Engineer: The target is cell division protein ZapA from a Rhodospirillaceae bacterium: MSKVPPKAESTAHMTTKVGVTLHGREYIVACDPGEERKLTEIVRLVDSKINEIAGKATNVSETRLFMLTCLLLADELIETRKLSVAGRKADEDLMVAAVNHLRDRVTSIAAQIGRA

The starting antibody Fv, numbered sequentially along each chain, is: VH: DVQLQESGPSLVKPSQTLSLTCSVTGDSITSGSWSWIRKFPGNRLEYMGYVSQSGSIYYNPSLKSRISITRDTSKNQYYLDLNSVTTEDTATYYCANRSNGYWGQGTLVTVSA VL: DIVLTQSPATLSVTPGNSVSLSCRASQSVEEALHWYQQKSHESPRLLIKFADELESGIPSRFSGSGSGTDFTLSINSVETEDFGMYFCQQKGGRQPTFGGGTKLEIK

Analyst: Every structure and outcome here comes from prediction, not from measurement.

Engineer: What happens with threonine in place of heavy Ser56 and asparagine in place of light Lys91?

Analyst: The predicted effect is positive, and this variant becomes the parent. Heavy Thr56 hydrogen-bonds to target Asn51, where serine had no stable contact. Light Asn91 trades lysine's salt bridge to target Glu26 for a hydrogen bond, keeping the packing and backbone pairing. The antibody also shifts, bringing heavy Tyr50, Ser52 and Gln53 into new contacts, so neither swap can take sole credit.

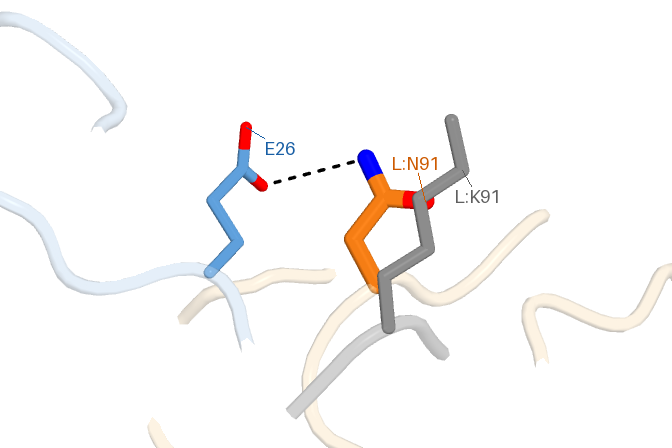
Asparagine in place of light Lys91 beside target Glu26, with the old side chain gray, the new one orange and the target blue. These views use one predicted model apiece and draw its polar contacts as dashes; the text follows the consensus of the predictions, so the two can differ.

Engineer: What about arginine in place of light Glu31 and leucine in place of light Gly92?

Analyst: Predicted binding is much weaker, so the parent stays. Light Glu31 only grazes target Ile28, while the light Gly92 backbone hydrogen-bonds to target Arg25. Leucine may distort that loop, but the variant has no reliable pose to inspect.

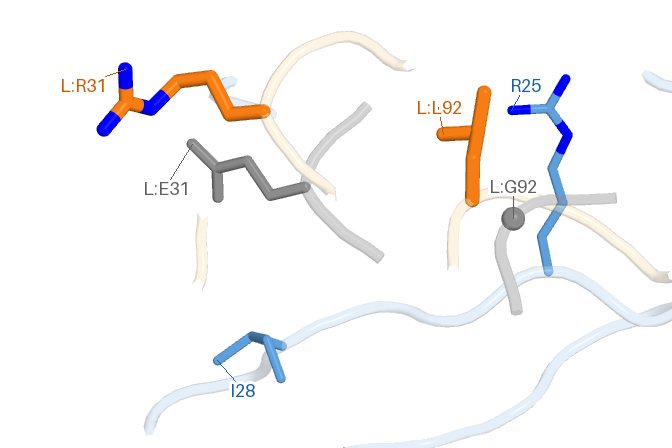
Leucine in place of light Gly92 and arginine in place of light Glu31, with target Arg25 and Ile28.

Engineer: And tryptophan in place of heavy Ser31, with arginine in place of heavy Tyr58?

Analyst: The pair is predicted to be harmless but no real help, and is not kept. Tryptophan adds packing against target Arg37 and Thr40. Arginine still lies against target His23 and Gly24, but exchanges tyrosine's hydrogen bonds to Gly24 and Asp47 for one to Asn51. Gains and losses may cancel.

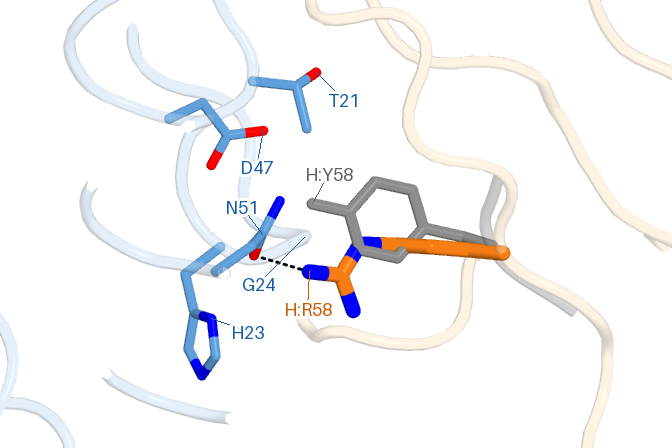
Arginine in place of heavy Tyr58, with target His23, Gly24, Asp47 and Asn51.

Engineer: Suppose tryptophan in place of heavy Ser31 comes with histidine in place of heavy Ser99 and glutamine in place of light Arg94?

Analyst: That is predicted to be helpful, and all three swaps enter the parent. Neither serine had a lasting contact. Now tryptophan covers Arg37, Thr40 and Glu41 on the target helix, while histidine fits against the target strands, hydrogen-bonding to Thr21 and Glu26. Glutamine preserves arginine's hydrogen bonds to target His23. Filling unused space plausibly explains the gain, though no swap is isolated.

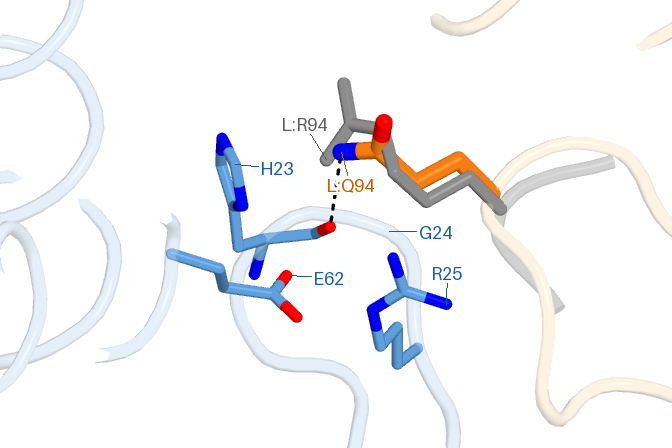
Glutamine in place of light Arg94, with target His23, Gly24, Arg25 and Glu62.

Engineer: How about isoleucine in place of heavy Ser54, asparagine in place of heavy Arg98 and tyrosine in place of light Phe50?

Analyst: The predicted effect is strongly negative, and the swaps are dropped. No dependable pose emerges. In the parent, heavy Ser54 hydrogen-bonds to target Asp47, heavy Arg98 bonds to target Thr21 and Gly24, and light Phe50 rests on the strands. Isoleucine lacks serine's hydroxyl, and asparagine may be too short to stand in for arginine.

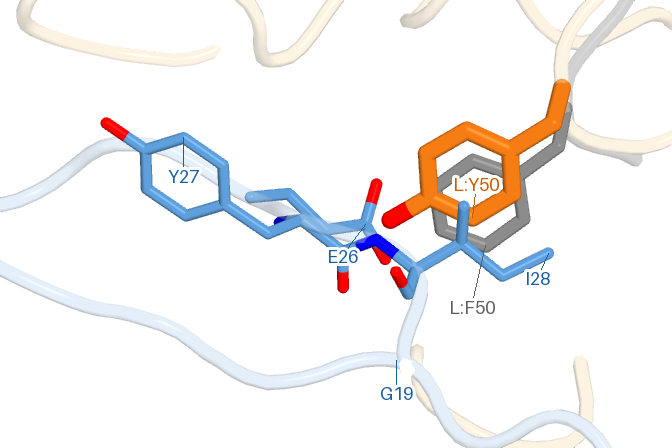
Tyrosine in place of light Phe50, overlaid on the parent's pose, with target Gly19, Glu26, Tyr27 and Ile28.

Engineer: What of phenylalanine in place of heavy Tyr50, glutamate in place of heavy Gln53 and arginine in place of heavy Tyr58?

Analyst: Predicted binding is stronger, making this the parent. Glutamate keeps glutamine's packing on target Thr40 and Val43 and its bond to the Thr21 backbone. It loses a backbone bond to target Arg44, but adds packing on Val20 and Thr21 and a bond to the Thr21 side chain. Both tyrosines had bonded to the target Gly24 backbone. Their replacements rest against that glycine, and arginine bonds to the target His23 backbone. The closer fit around Thr21 may contribute.

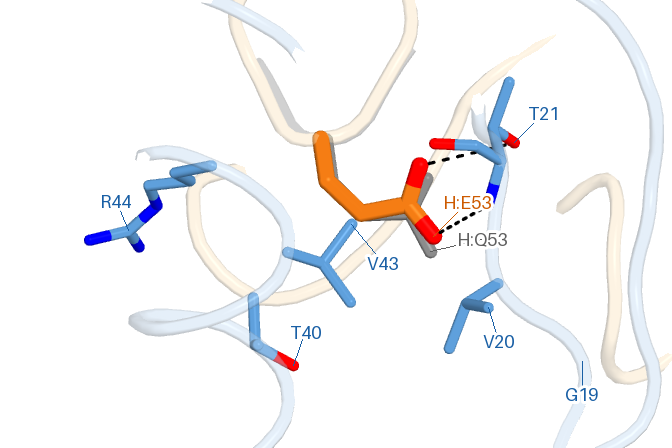
Glutamate in place of heavy Gln53, with target Val20, Thr21, Thr40, Val43 and Arg44.

Engineer: Take asparagine in place of heavy Ser33, serine in place of heavy Thr56 and alanine in place of light Gly93.

Analyst: These are predicted to be very harmful, so the parent stands. Asparagine gains a hydrogen bond to target Thr21, but heavy Ser52 and Glu53 each lose a contact there. Serine still bonds to target Asn51 without threonine's packing, and alanine, like glycine, hardly meets the target. Heavy Arg58 also loses its bond to target His23. These modest changes only partly explain so large a drop.

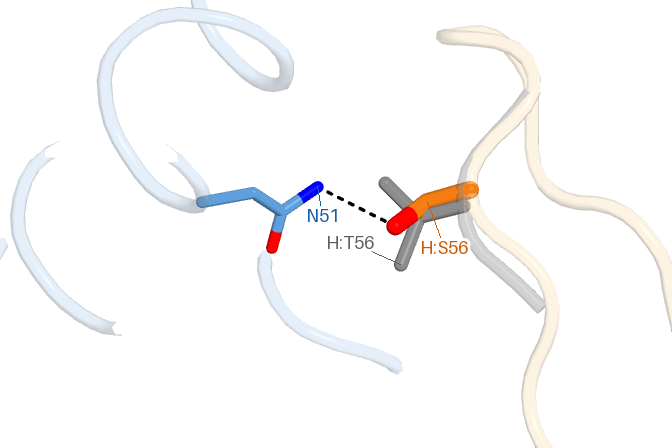
Serine in place of heavy Thr56 near target Asn51, with the parent overlaid on the variant's pose.

Engineer: And leucine in place of heavy Glu53, lysine in place of heavy Ser54 and threonine in place of heavy Arg98?

Analyst: Predicted binding is far weaker, and nothing carries forward. The pose is uncertain, but the replaced residues hydrogen-bond to target Thr21, Gly24 and Asp47 in the parent. Disrupting that network is a likely cause.

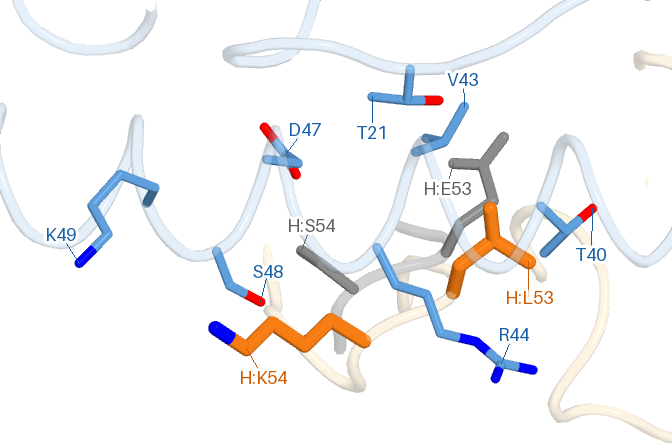
Leucine in place of heavy Glu53 and lysine in place of heavy Ser54, overlaid on the parent's pose, with target Thr21, Thr40, Arg44 and Asp47.

Engineer: What comes of tyrosine in place of heavy Arg98, glutamate in place of light Asp52 and asparagine in place of light Gly92?

Analyst: A large negative effect is predicted, leaving the parent unchanged. Light Asp52 only brushes target Lys17, so suspicion falls on heavy Arg98, which bonds to target Thr21 and Gly24, and light Gly92, which bonds to target Arg25. Without a trustworthy pose, that remains inference.

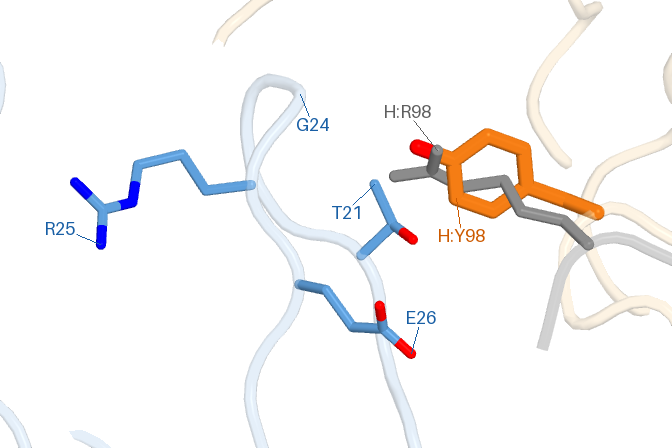
Tyrosine in place of heavy Arg98, with target Thr21, Gly24, Arg25 and Glu26.

Engineer: Consider asparagine in place of heavy Glu53, and tyrosine in place of both heavy His99 and light Phe50.

Analyst: The variant is predicted to be very harmful and is set aside. Asparagine gives up glutamate's packing and bonds to target Thr21, making only a backbone bond to target Arg44. Heavy Tyr99 still bonds to Thr21 but loses histidine's bonds to target Gly19 and Glu26. Light Tyr50 gains a bond to the Gly19 backbone, apparently too little to compensate.

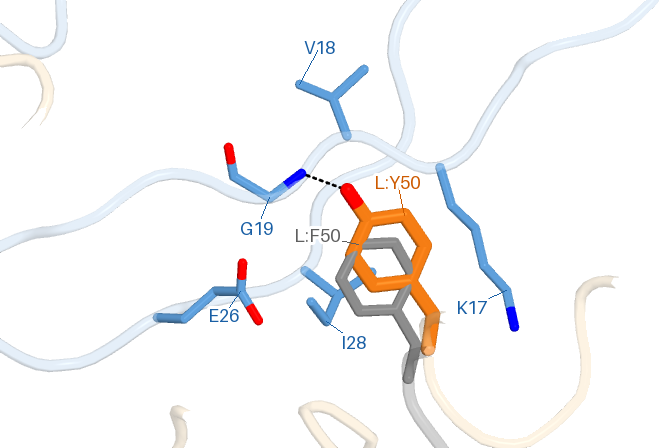
Tyrosine in place of light Phe50, with target Lys17, Val18, Gly19 and Ile28.

Engineer: What about glutamine in place of heavy Glu53, serine in place of heavy His99 and leucine in place of light Asn91?

Analyst: Binding is predicted to be much weaker, so the parent remains. No pose is convincing. The heavy swaps restore residues that earlier made less contact around target Val20 and Thr21, and leucine's side chain cannot supply asparagine's hydrogen bond to target Glu26. Both losses could matter.

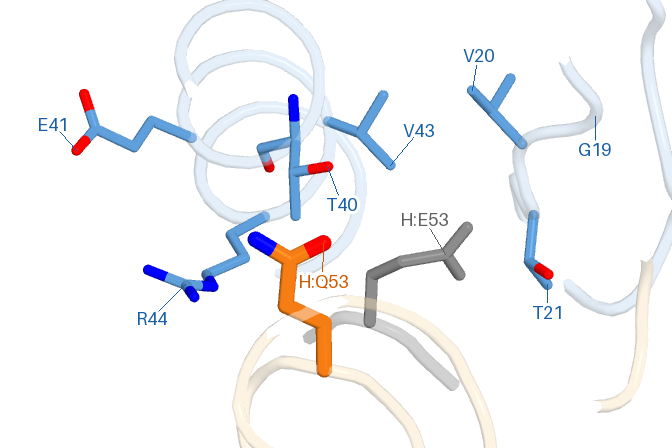
Glutamine in place of heavy Glu53, overlaid on the parent's pose, with target Val20, Thr21, Thr40 and Val43.

Engineer: And methionine in place of heavy Phe50, phenylalanine in place of heavy Ser54 and leucine in place of light Gly93?

Analyst: The predicted effect is sharply negative, and none is kept. In the parent, heavy Phe50 lies against target Gly24, heavy Ser54 bonds to target Asp47, and light Gly93 skims target Gly24 and Arg25. Bulk at the two small positions may crowd the interface, though the variant cannot be placed reliably.

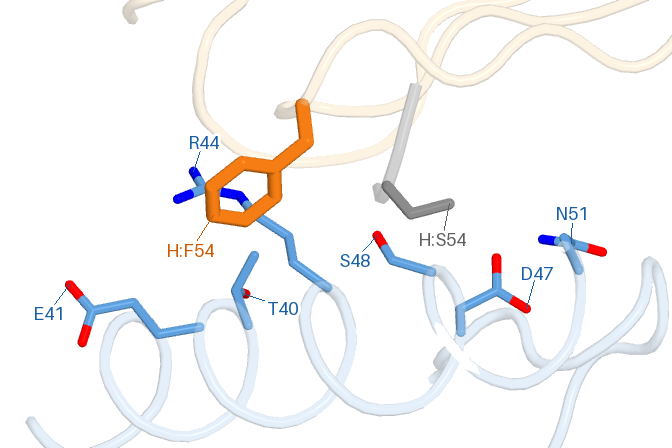
Phenylalanine in place of heavy Ser54, overlaid on the parent's pose, with target Arg44, Asp47, Ser48 and Asn51.

Engineer: How does aspartate in place of heavy Trp31 fare with leucine in place of light Asn91?

Analyst: Predicted binding falls steeply, and the parent holds. There is no credible pose to read. Aspartate probably cannot match tryptophan's broad cover of target Arg37, Thr40, Glu41 and Arg44, while leucine would offer charged target Glu26 a nonpolar neighbor instead of a hydrogen-bond donor.

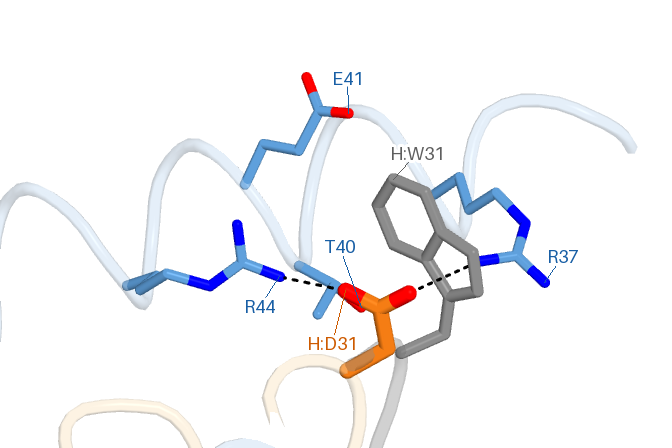
Aspartate in place of heavy Trp31, with target Arg37, Thr40, Glu41 and Arg44.

Engineer: What of arginine in place of heavy Glu53, asparagine in place of heavy Ser54 and histidine in place of light Glu31?

Analyst: Together they are predicted to be highly harmful and are discarded. Arginine forms a salt bridge with target Glu41, but abandons target Thr21 and puts positive charge beside target Arg44. Asparagine retains a bond to target Asp47, and histidine stays marginal at target Ile28, making arginine the likeliest cause.

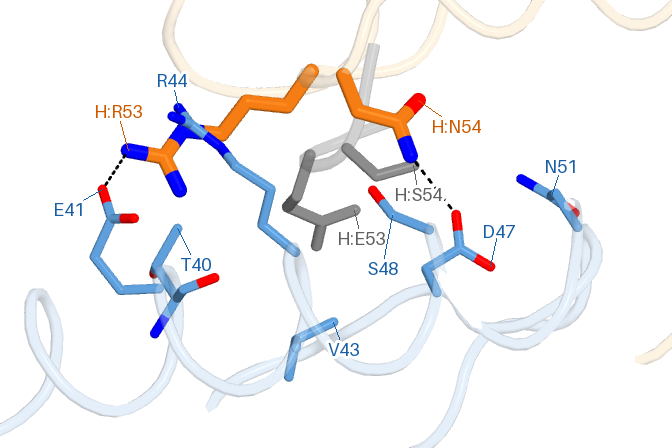
Arginine in place of heavy Glu53 and asparagine in place of heavy Ser54, with target Thr40, Glu41, Arg44 and Asp47.

Engineer: And glycine in place of heavy Arg58, with aspartate in place of light Gly92?

Analyst: Predicted binding is far weaker, so neither is adopted. Aspartate keeps the backbone bond to target Arg25 and adds a salt bridge. However, glycine loses arginine's hold on target His23 and Gly24, and light Gln94 loses contacts with His23 and Arg25. A looser grip on this loop may outweigh the new charge pair.

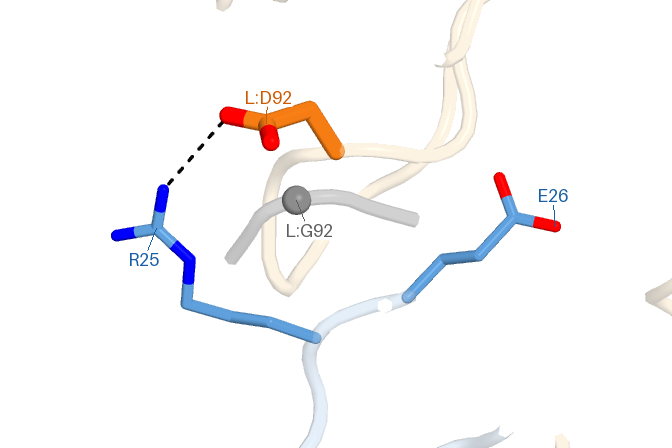
Aspartate in place of light Gly92, with target Arg25 and Glu26.

Engineer: What happens with threonine in place of heavy Ser54, isoleucine in place of light Glu31 and tyrosine in place of light Phe50?

Analyst: The predicted effect is strongly negative, and the parent is retained. Threonine keeps the bond to target Asp47 and adds helix packing, isoleucine reaches target Lys17, and tyrosine trades packing on target Val18 and Gly19 for a bond to the Gly19 backbone. Meanwhile, heavy Glu53 stops packing against target Thr21 and Val43, and heavy Phe50 leaves target Gly24. The new contacts may displace more useful ones.

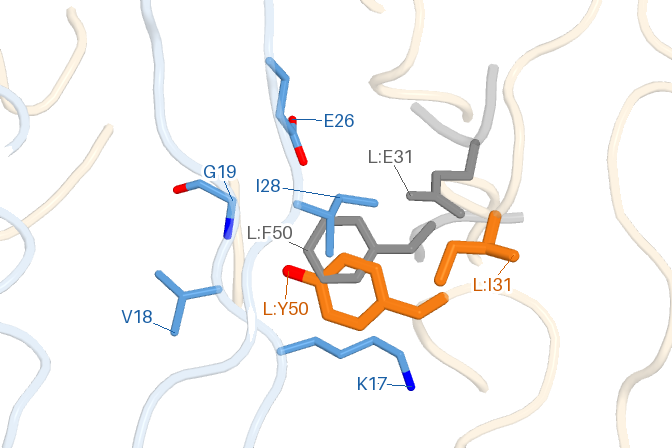
Tyrosine in place of light Phe50 and isoleucine in place of light Glu31, with target Lys17, Val18, Gly19 and Ile28.

Engineer: Which design is best overall?

Analyst: The sixth variant, whose predicted binding is much stronger than the starting antibody's and whose interface is confidently modelled. It carries heavy Trp31, Phe50, Glu53, Thr56, Arg58 and His99, with light Asn91 and Gln94: VH: DVQLQESGPSLVKPSQTLSLTCSVTGDSITWGSWSWIRKFPGNRLEYMGFVSESGTIRYNPSLKSRISITRDTSKNQYYLDLNSVTTEDTATYYCANRHNGYWGQGTLVTVSA VL: DIVLTQSPATLSVTPGNSVSLSCRASQSVEEALHWYQQKSHESPRLLIKFADELESGIPSRFSGSGSGTDFTLSINSVETEDFGMYFCQQNGGQQPTFGGGTKLEIK

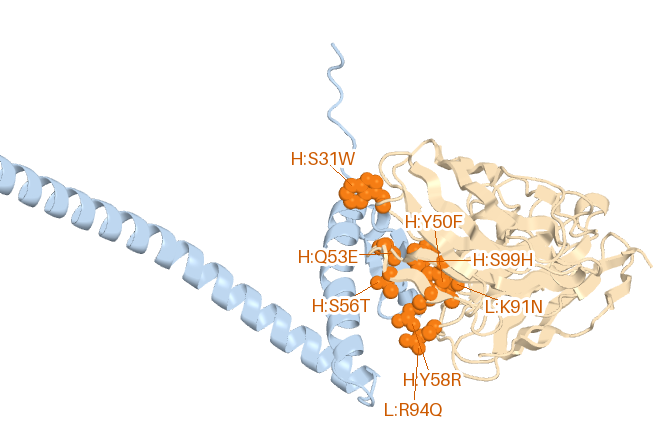
The final complex, with the target pale blue, the binder pale orange and side chains that differ from the start as orange spheres.

Engineer: What does this target want from a binder?

Analyst: Along the target helix, the predictions favor a broad aromatic at heavy 31 and small hydroxyl side chains at heavy 54 and 56, facing target Asp47 and Asn51. Around target Thr21 and Glu26, they favor a hydrogen-bond network from heavy Glu53, Arg98 and His99 and light His34 and Asn91, with light Phe50 lying across the strands. Target His23 to Arg25 is best held by long polar side chains at heavy 58 and light 94, an aromatic at heavy 50 and the backbone of light Gly92.

The predictions disfavor variants that replace light Gly92, light Gly93 or heavy Arg98, enlarge heavy Ser54, or put leucine at light 91, tyrosine at light 50 or arginine at heavy 53. Those swaps always come with others, so each warning is tentative. A new salt bridge or extra packing is not predicted to pay when the hold on target Thr21 or the neighboring loop is weakened.